# Minibinder design against a Nocardioides winged helix-turn-helix protein

The target was a winged helix-turn-helix domain-containing protein from unclassified Nocardioides, possibly a single domain of it.

Target sequence: MLEVQDIRIDPATRRAWKGGDEVVLSRKEFDLVHALISRAGDIVTRDELMRDVWHTTFWTSSKTIDVHLGWVRRKLGDDSRRPHLITTIRGQGLRFEKEAPATKV

Starting binder sequence: SSEVLRAALRIADEILSEMLRLAREGGADDDESDAAARRRFRSLFERRARSMSSKGIKRALRQFYEFTFGQ

Folding the sequences together gives this model.
Amino acid sequence: MLEVQDIRIDPATRRAWKGGDEVVLSRKEFDLVHALISRAGDIVTRDELMRDVWHTTFWTSSKTIDVHLGWVRRKLGDDSRRPHLITTIRGQGLRFEKEAPATKV
Amino acid sequence: SSEVLRAALRIADEILSEMLRLAREGGADDDESDAAARRRFRSLFERRARSMSSKGIKRALRQFYEFTFGQ
């Protein structure tokens, strides 16, 4: 249903694919990807993610997003040092990129 | 008890920091399956909960784990 780059997700079945290969995501991992990919190209704040994925801004740690982001990046083949799918915008939030960053020369 | 919750959140934050450290040191390409990774992280929480004398803190830590990781 939703597709950005080579990532496709189906919210109705909670299934995900990377380049045609199915990827098994946990409940929170899927919800994190869904929240980001549904707003691809936009910055999603950490507060928005806590509300949309964990349904709270109180009963959790800010590091919760980072732990799950690390797992998501590994499962989707994203590089945490130079990501092409999910970019951390320091001090603001996360962005699912609509296109991989252009490679210079 | 507000103090129990704050203590549990402080401990949970320490465990999450350790999980992030282990993820960086394990590298993106290690052979560990998702199931093995989850067992290791559950062990960290269980070991910390076991070391607590407070039943309230133990319960709060276990509730935090279940809430955070979405079993």

All structures and binding outcomes here were predicted by computation, and none was measured.

1. In silico, the F41Y/Q63E variant's affinity was on par with the template, meaning the best design so far, here the starting binder. In binder helix 2, Phe41 had only grazed target Trp71, whereas Tyr41 lay against it and formed a hydrogen bond. In helix 3, Glu63 lost the faint contact Gln63 had with target Trp59. The added polar contact brought no net benefit, and neither change was kept.

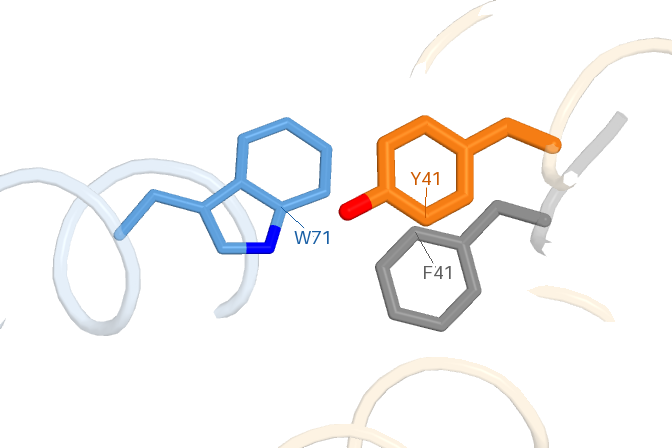
F41Y beside target Trp71, with the old side chain in gray, the new one in orange and target residues in blue. Dashes in these pictures mark polar contacts in a single prediction; the description keeps to bonds found in a majority of the models.

2. T68I/G70E against the template was a tie in predicted binding. Thr68, in binder helix 3, had made backbone hydrogen bonds with target Trp54 and His68 and rested on Thr64, while Ile68 only brushed these residues. Loop position 70 stayed marginal to target Arg27. New contacts from binder Asp13 to target Ser61 and binder Leu16 to target Thr64 may have offset the loss. Both changes were dropped.

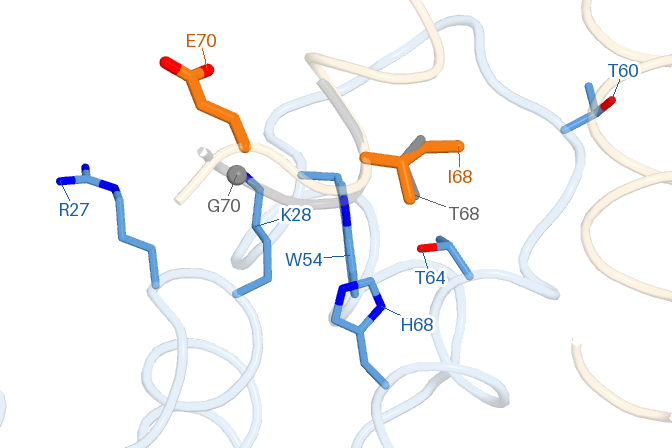
T68I and G70E with target Arg27, Lys28, Trp54, Thr64 and His68.

3. The computed verdict on D13E/M19F, both in binder helix 1, was greatly improved binding. Met19 had hardly reached target Val67 and Trp71, but Phe19 settled against both, as suits a broad ring on a hydrophobic surface. Glu13 kept the hydrogen bond to target Ser61 and lay closer against it, giving up the salt bridge from Asp13 to target Lys63. Binder Glu32 also gained a backbone hydrogen bond with target Arg74. This design became the template.

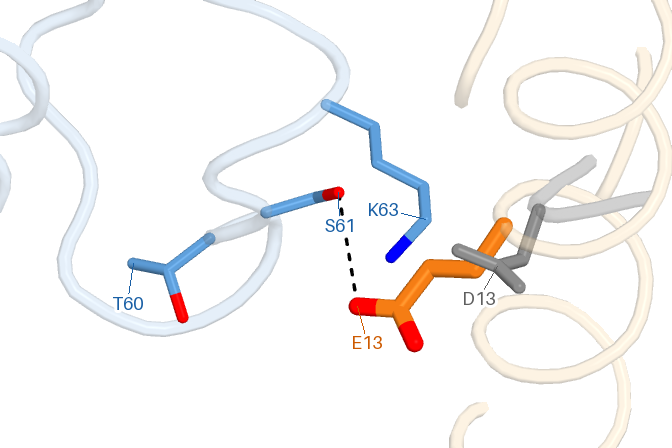
D13E with target Thr60, Ser61 and Lys63.

4. The binder bearing D34W/R38Y/T68V was predicted to underperform the template by a wide margin. In the template's helix 2, Asp34 touched target Lys75, and Arg38 formed a salt bridge with target Glu29 while leaning on Trp71. Binder Thr68 met target Trp54 and Thr64. Tyrosine cannot supply that salt bridge, and tryptophan may have been too bulky at position 34, but the variant could not be placed reliably, so the cause remained open. It was discarded.

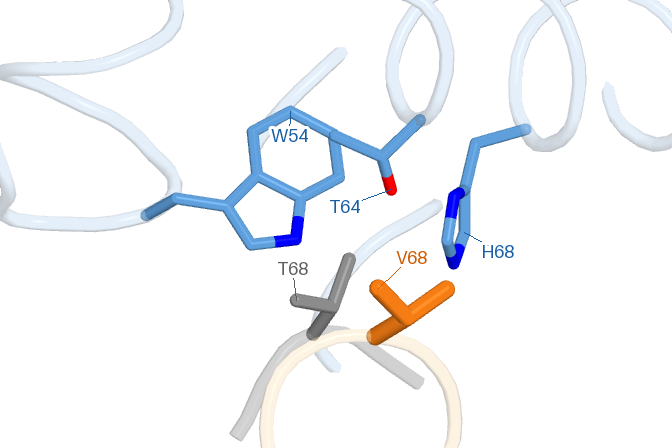
T68V with target Trp54, Thr64 and His68.

5. With D29K/D34N on the binder, predicted affinity fell far below the template's. Binder Asp29, in a loop, had sat at the fringe of target Arg74, and binder Asp34 against target Lys75. Removing both acids and adding a lysine plausibly made this region a poor match for those basic residues. No dependable bound structure emerged to check this, and the template stood.

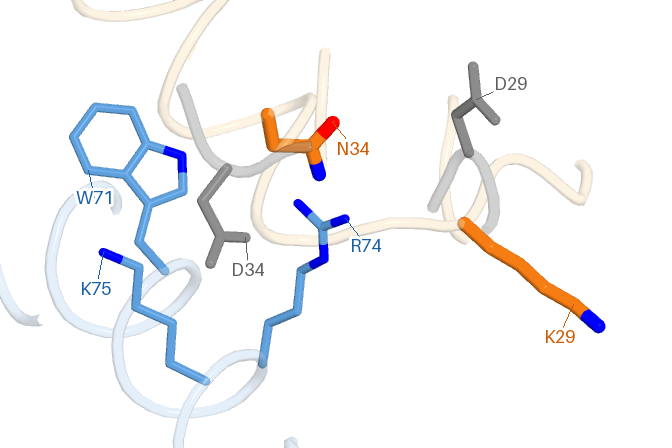
D34N and D29K near target Trp71, Arg74 and Lys75, with the variant laid onto the earlier design's pose.

6. E32Q/F64T seemed, in the prediction, to hurt binding badly. In the binder loop, Gln32 lost the backbone hydrogen bond Glu32 had made with target Arg74. In helix 3, Thr64 still touched target Trp59, but offered much less nonpolar surface than Phe64. Binder Asp34 also left target Lys75 and approached the like-charged Glu29, while binder Phe69 lost target Val67. Either change could have been responsible, and neither was kept.

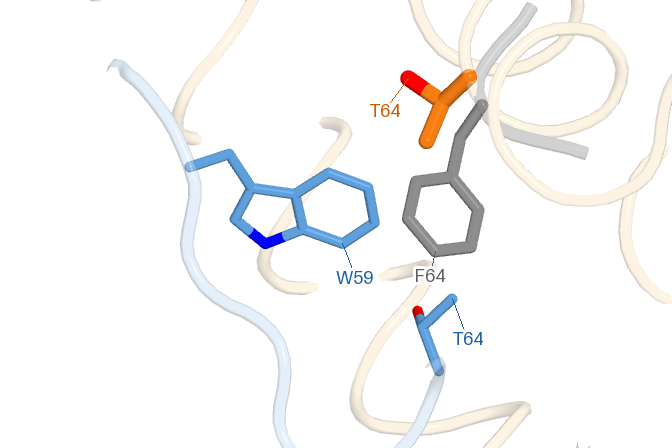
F64T with target Trp59 and Thr64.

7. In silico, the affinity of E13D/A49S was level with the template. Binder Asp13 kept the hydrogen bond to target Ser61 and recovered the salt bridge to Lys63. Position 49, in helix 2, had no lasting target contact as alanine or serine. Either acid therefore seemed to serve at position 13, which suggested that Phe19 supplied most of the gain in design 3, although here it lost contact with target Trp71. The template was retained.

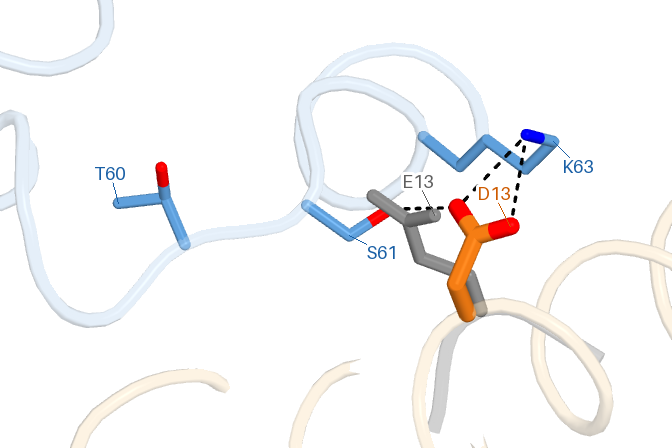
E13D with target Thr60, Ser61 and Lys63.

8. Comparing L20Q/Q71W with the template, predicted binding strongly favored the template. Leu20, in binder helix 1, had spanned target Lys63, Asp66 and Val67, whereas Gln20 held only Val67. A polar amide probably covered this stretch of target helix less well. At the binder's C-terminus, Gln71 had rested on target Ser26, which the larger Trp71 merely skimmed. Binder Phe41 also lost target Trp71. The changes were dropped.

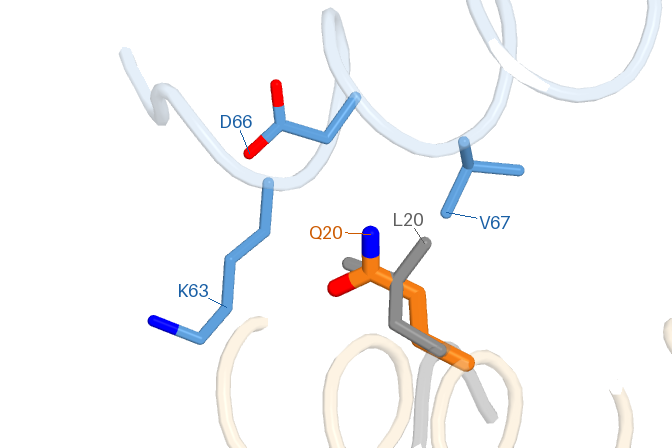
L20Q with target Lys63, Asp66 and Val67.

9. The modelled verdict on L5V/E13L was sharply reduced binding. Near the start of binder helix 1, Leu5 had contacted target Phe58, and the shorter Val5 met Trp59 instead. Leu13 could not reproduce the hydrogen bond from Glu13 to target Ser61 and made only glancing contact with Ser61 and Lys63. This fitted a need for a polar side chain at position 13, though L5V may have contributed. Neither change was carried forward.

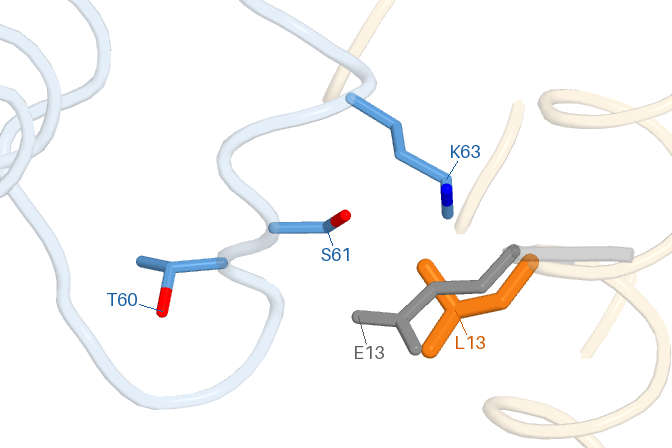
E13L with target Thr60, Ser61 and Lys63.

10. The binder carrying E32I/R38E performed far worse than the template in the model. Binder Ile32 traded the backbone hydrogen bond with target Arg74 for one with Trp71, which it also lay against. Binder Glu38 lost both the salt bridge from Arg38 to target Glu29 and the contact with Trp71. Placing an acid where a base had paired with Glu29 was a likely cost, though it was not tested alone. The template stood.

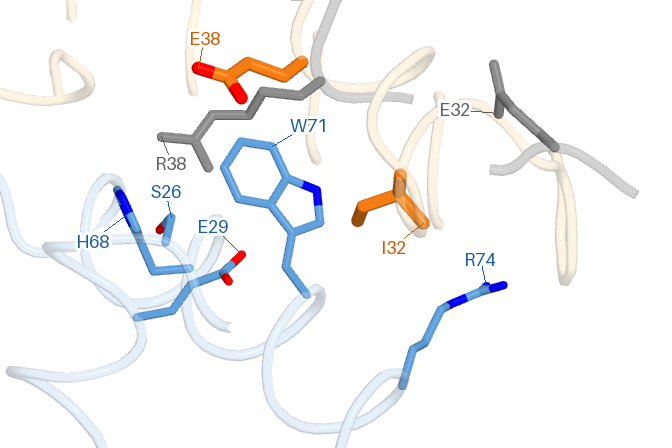
R38E and E32I with target Glu29, Trp71 and Arg74.

11. With F19K/F67Y on the binder, expected affinity decreased relative to the template. The binder shifted to another pose, in which Lys19 only brushed target Ser62 to Thr64 and Val67, losing the close fit of Phe19 on Val67 and Trp71. In helix 3, Tyr67 preserved the contacts of Phe67 with target Trp54, Thr56 and Trp59 and added a backbone hydrogen bond with Trp54. The charged residue at position 19 thus looked the likelier cause. Both changes were discarded.

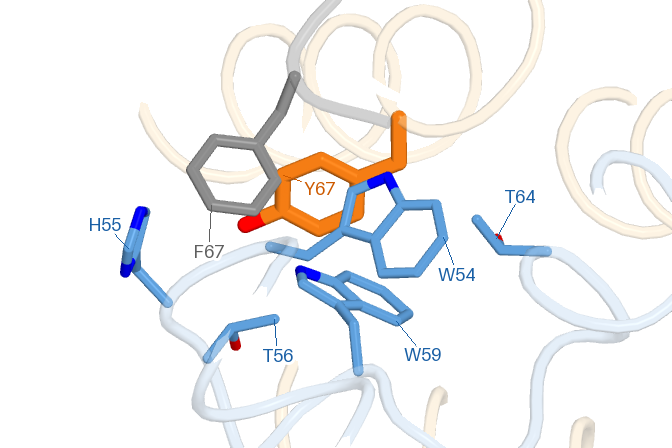
F67Y with target Trp54, Thr56 and Trp59.

12. A60F/F69Y, both in binder helix 3, appeared very damaging to predicted binding. Phe69 had nestled against target Val67, His68 and Trp71, but in the variant's altered pose Tyr69 retained only Trp71. Its hydroxyl may have been hard to accommodate on this largely nonpolar patch. Binder Phe60, despite its size, lost even the slight contact Ala60 had with target Trp59. The template was unchanged.

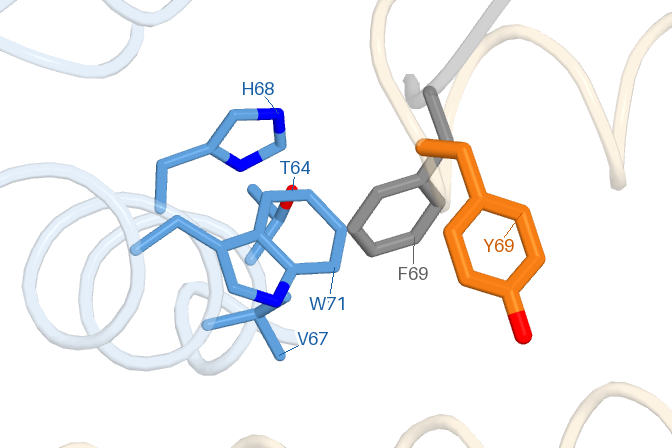
F69Y with target Val67, His68 and Trp71.

13. In silico, the L16K/F69Y variant's affinity declined steeply from the template's. Leu16, in binder helix 1, had lain along target Lys63, so a lysine there would put like charges together. Binder Tyr69 again replaced the ring that met target Val67, His68 and Trp71. No trustworthy complex was obtained, and since F69Y never appeared alone, its share of the loss was uncertain. The design was set aside.

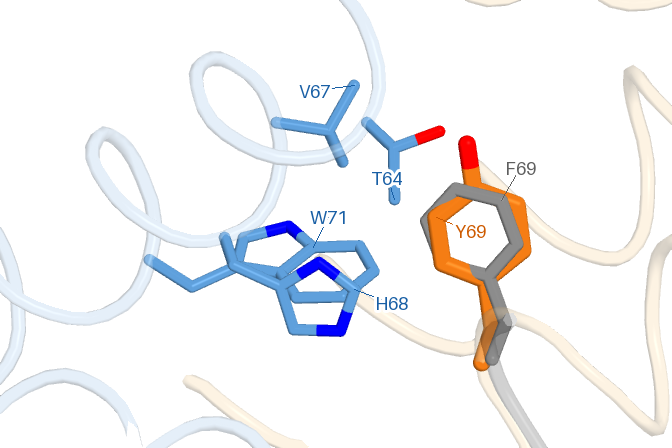
F69Y in the L16K/F69Y variant, with target Val67, His68 and Trp71.

14. For L5H/F69L versus the template, the predicted advantage went to the template. Binder His5 contacted target Trp59 in place of Phe58, as Val5 had. Binder Leu69 kept target Trp71 but lost Val67 and His68, suggesting that hydrophobicity without the phenyl ring's shape was insufficient. Elsewhere, binder Glu32 gained a salt bridge with target Arg74, while binder Asp34 came near the like-charged target Glu29. Neither change was kept.

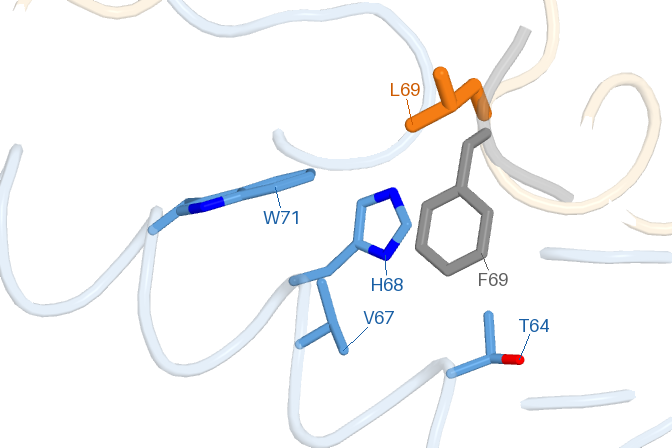
F69L with target Val67, His68 and Trp71.

15. The computed verdict on L16F/F41W/F67R was much weaker binding. In the template, binder Leu16 met target Lys63, binder Phe41 met target Trp71, and binder Phe67 sat against target Trp54, Thr56 and Trp59. The changes enlarged the first two side chains and put a charge into an aromatic cluster. Crowding or poor packing could explain the result, but the binder's position was too uncertain to tell. The template stood.

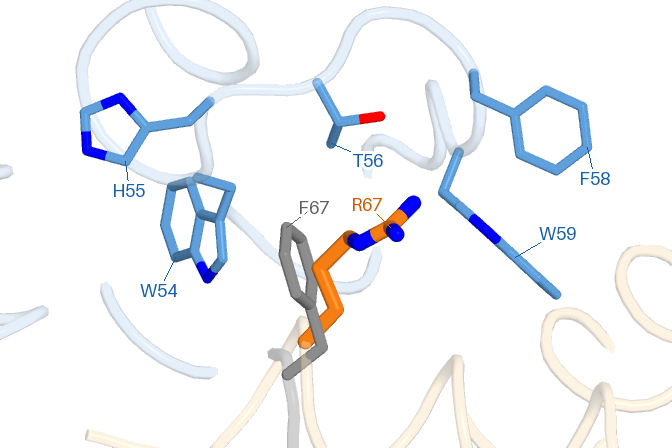
F67R with target Trp54, Thr56 and Trp59.

16. The binder bearing D34S/Q63A was predicted to outperform the template. Binder Asp34 had simply rested on target Lys75, whereas Ser34 hydrogen-bonded to both Glu29 and Lys75 and touched Trp71. A small hydroxyl can serve acid and base alike, which may explain why serine suited a site where tryptophan and asparagine had appeared in poorer designs. Binder position 63 had no stable contact before or after, making D34S the likelier contributor. This design became the template.

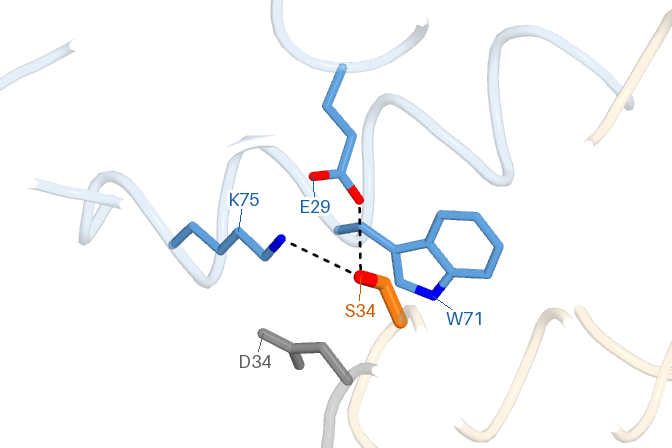
D34S with target Glu29, Trp71 and Lys75, with the old binder laid onto the new pose.

17. With L9K/R39A/T68N on the binder, predicted affinity increased over the template. In binder helix 1, Leu9 had touched target Trp59, while Lys9 lay on Phe58 and hydrogen-bonded to the backbone of Phe58 and Thr60. Binder Asn68 kept the backbone bond with target Trp54 and added hydrogen bonds to Thr60, Thr64 and the Trp59 backbone. Both side chains seemed to satisfy polar groups around this target loop, though neither was tested alone. Binder position 39 stayed clear of the target, and binder Ser34 lost target Glu29 and Trp71. All three changes were kept.

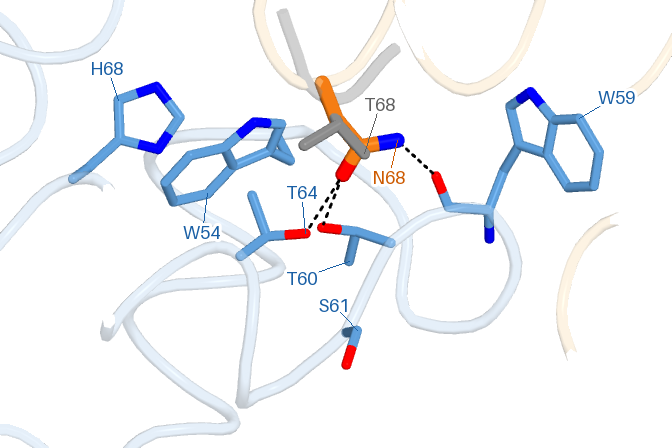
T68N with target Trp54, Trp59, Thr60 and Thr64.

Design 17 was the best overall, with far better predicted binding than the start and a confidently modelled interface. It carried L9K/D13E/M19F/D34S/R39A/Q63A/T68N.

Final binder sequence: SSEVLRAAKRIAEEILSEFLRLAREGGADDDESSAAARARFRSLFERRARSMSSKGIKRALRAFYEFNFGQ

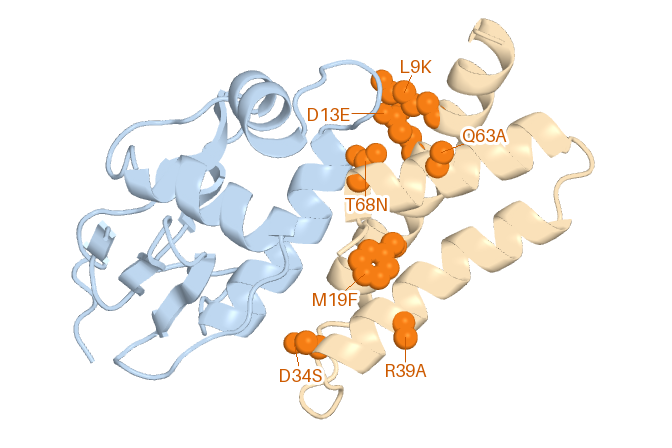
The final complex, with the target in pale blue, the binder in pale orange and side chains that differ from the start as orange spheres.

The predictions favored nonpolar cover on two target patches, although every design combined changes, so single-position preferences remained inferences. Around target Trp54, Phe58 and Trp59, the cover came from binder Leu5, Phe64 and Phe67. Along the target helix from Lys63 to Trp71, it came from binder Leu16, Phe19, Leu20, Phe41 and Phe69, with tyrosine tolerated at position 41.

Around these patches, the models favored matched polar groups on the binder: Lys9 and Asn68 for the target loop from Phe58 to Thr60, an acid at position 13 for target Ser61, and Arg38 for target Glu29. Binder Asp29, Asp30 and Glu32 formed backbone hydrogen bonds with target Arg74. A small serine was favored at binder position 34, though its contacts did not persist in the final model.

The predictions argued against charged or polar replacements for binder Leu16, Phe19, Leu20 and Phe64, arginine at position 67, and tyrosine or leucine at position 69. They also disfavored leucine at position 13, losing Arg38, and adding positive charge opposite target Arg74 and Lys75.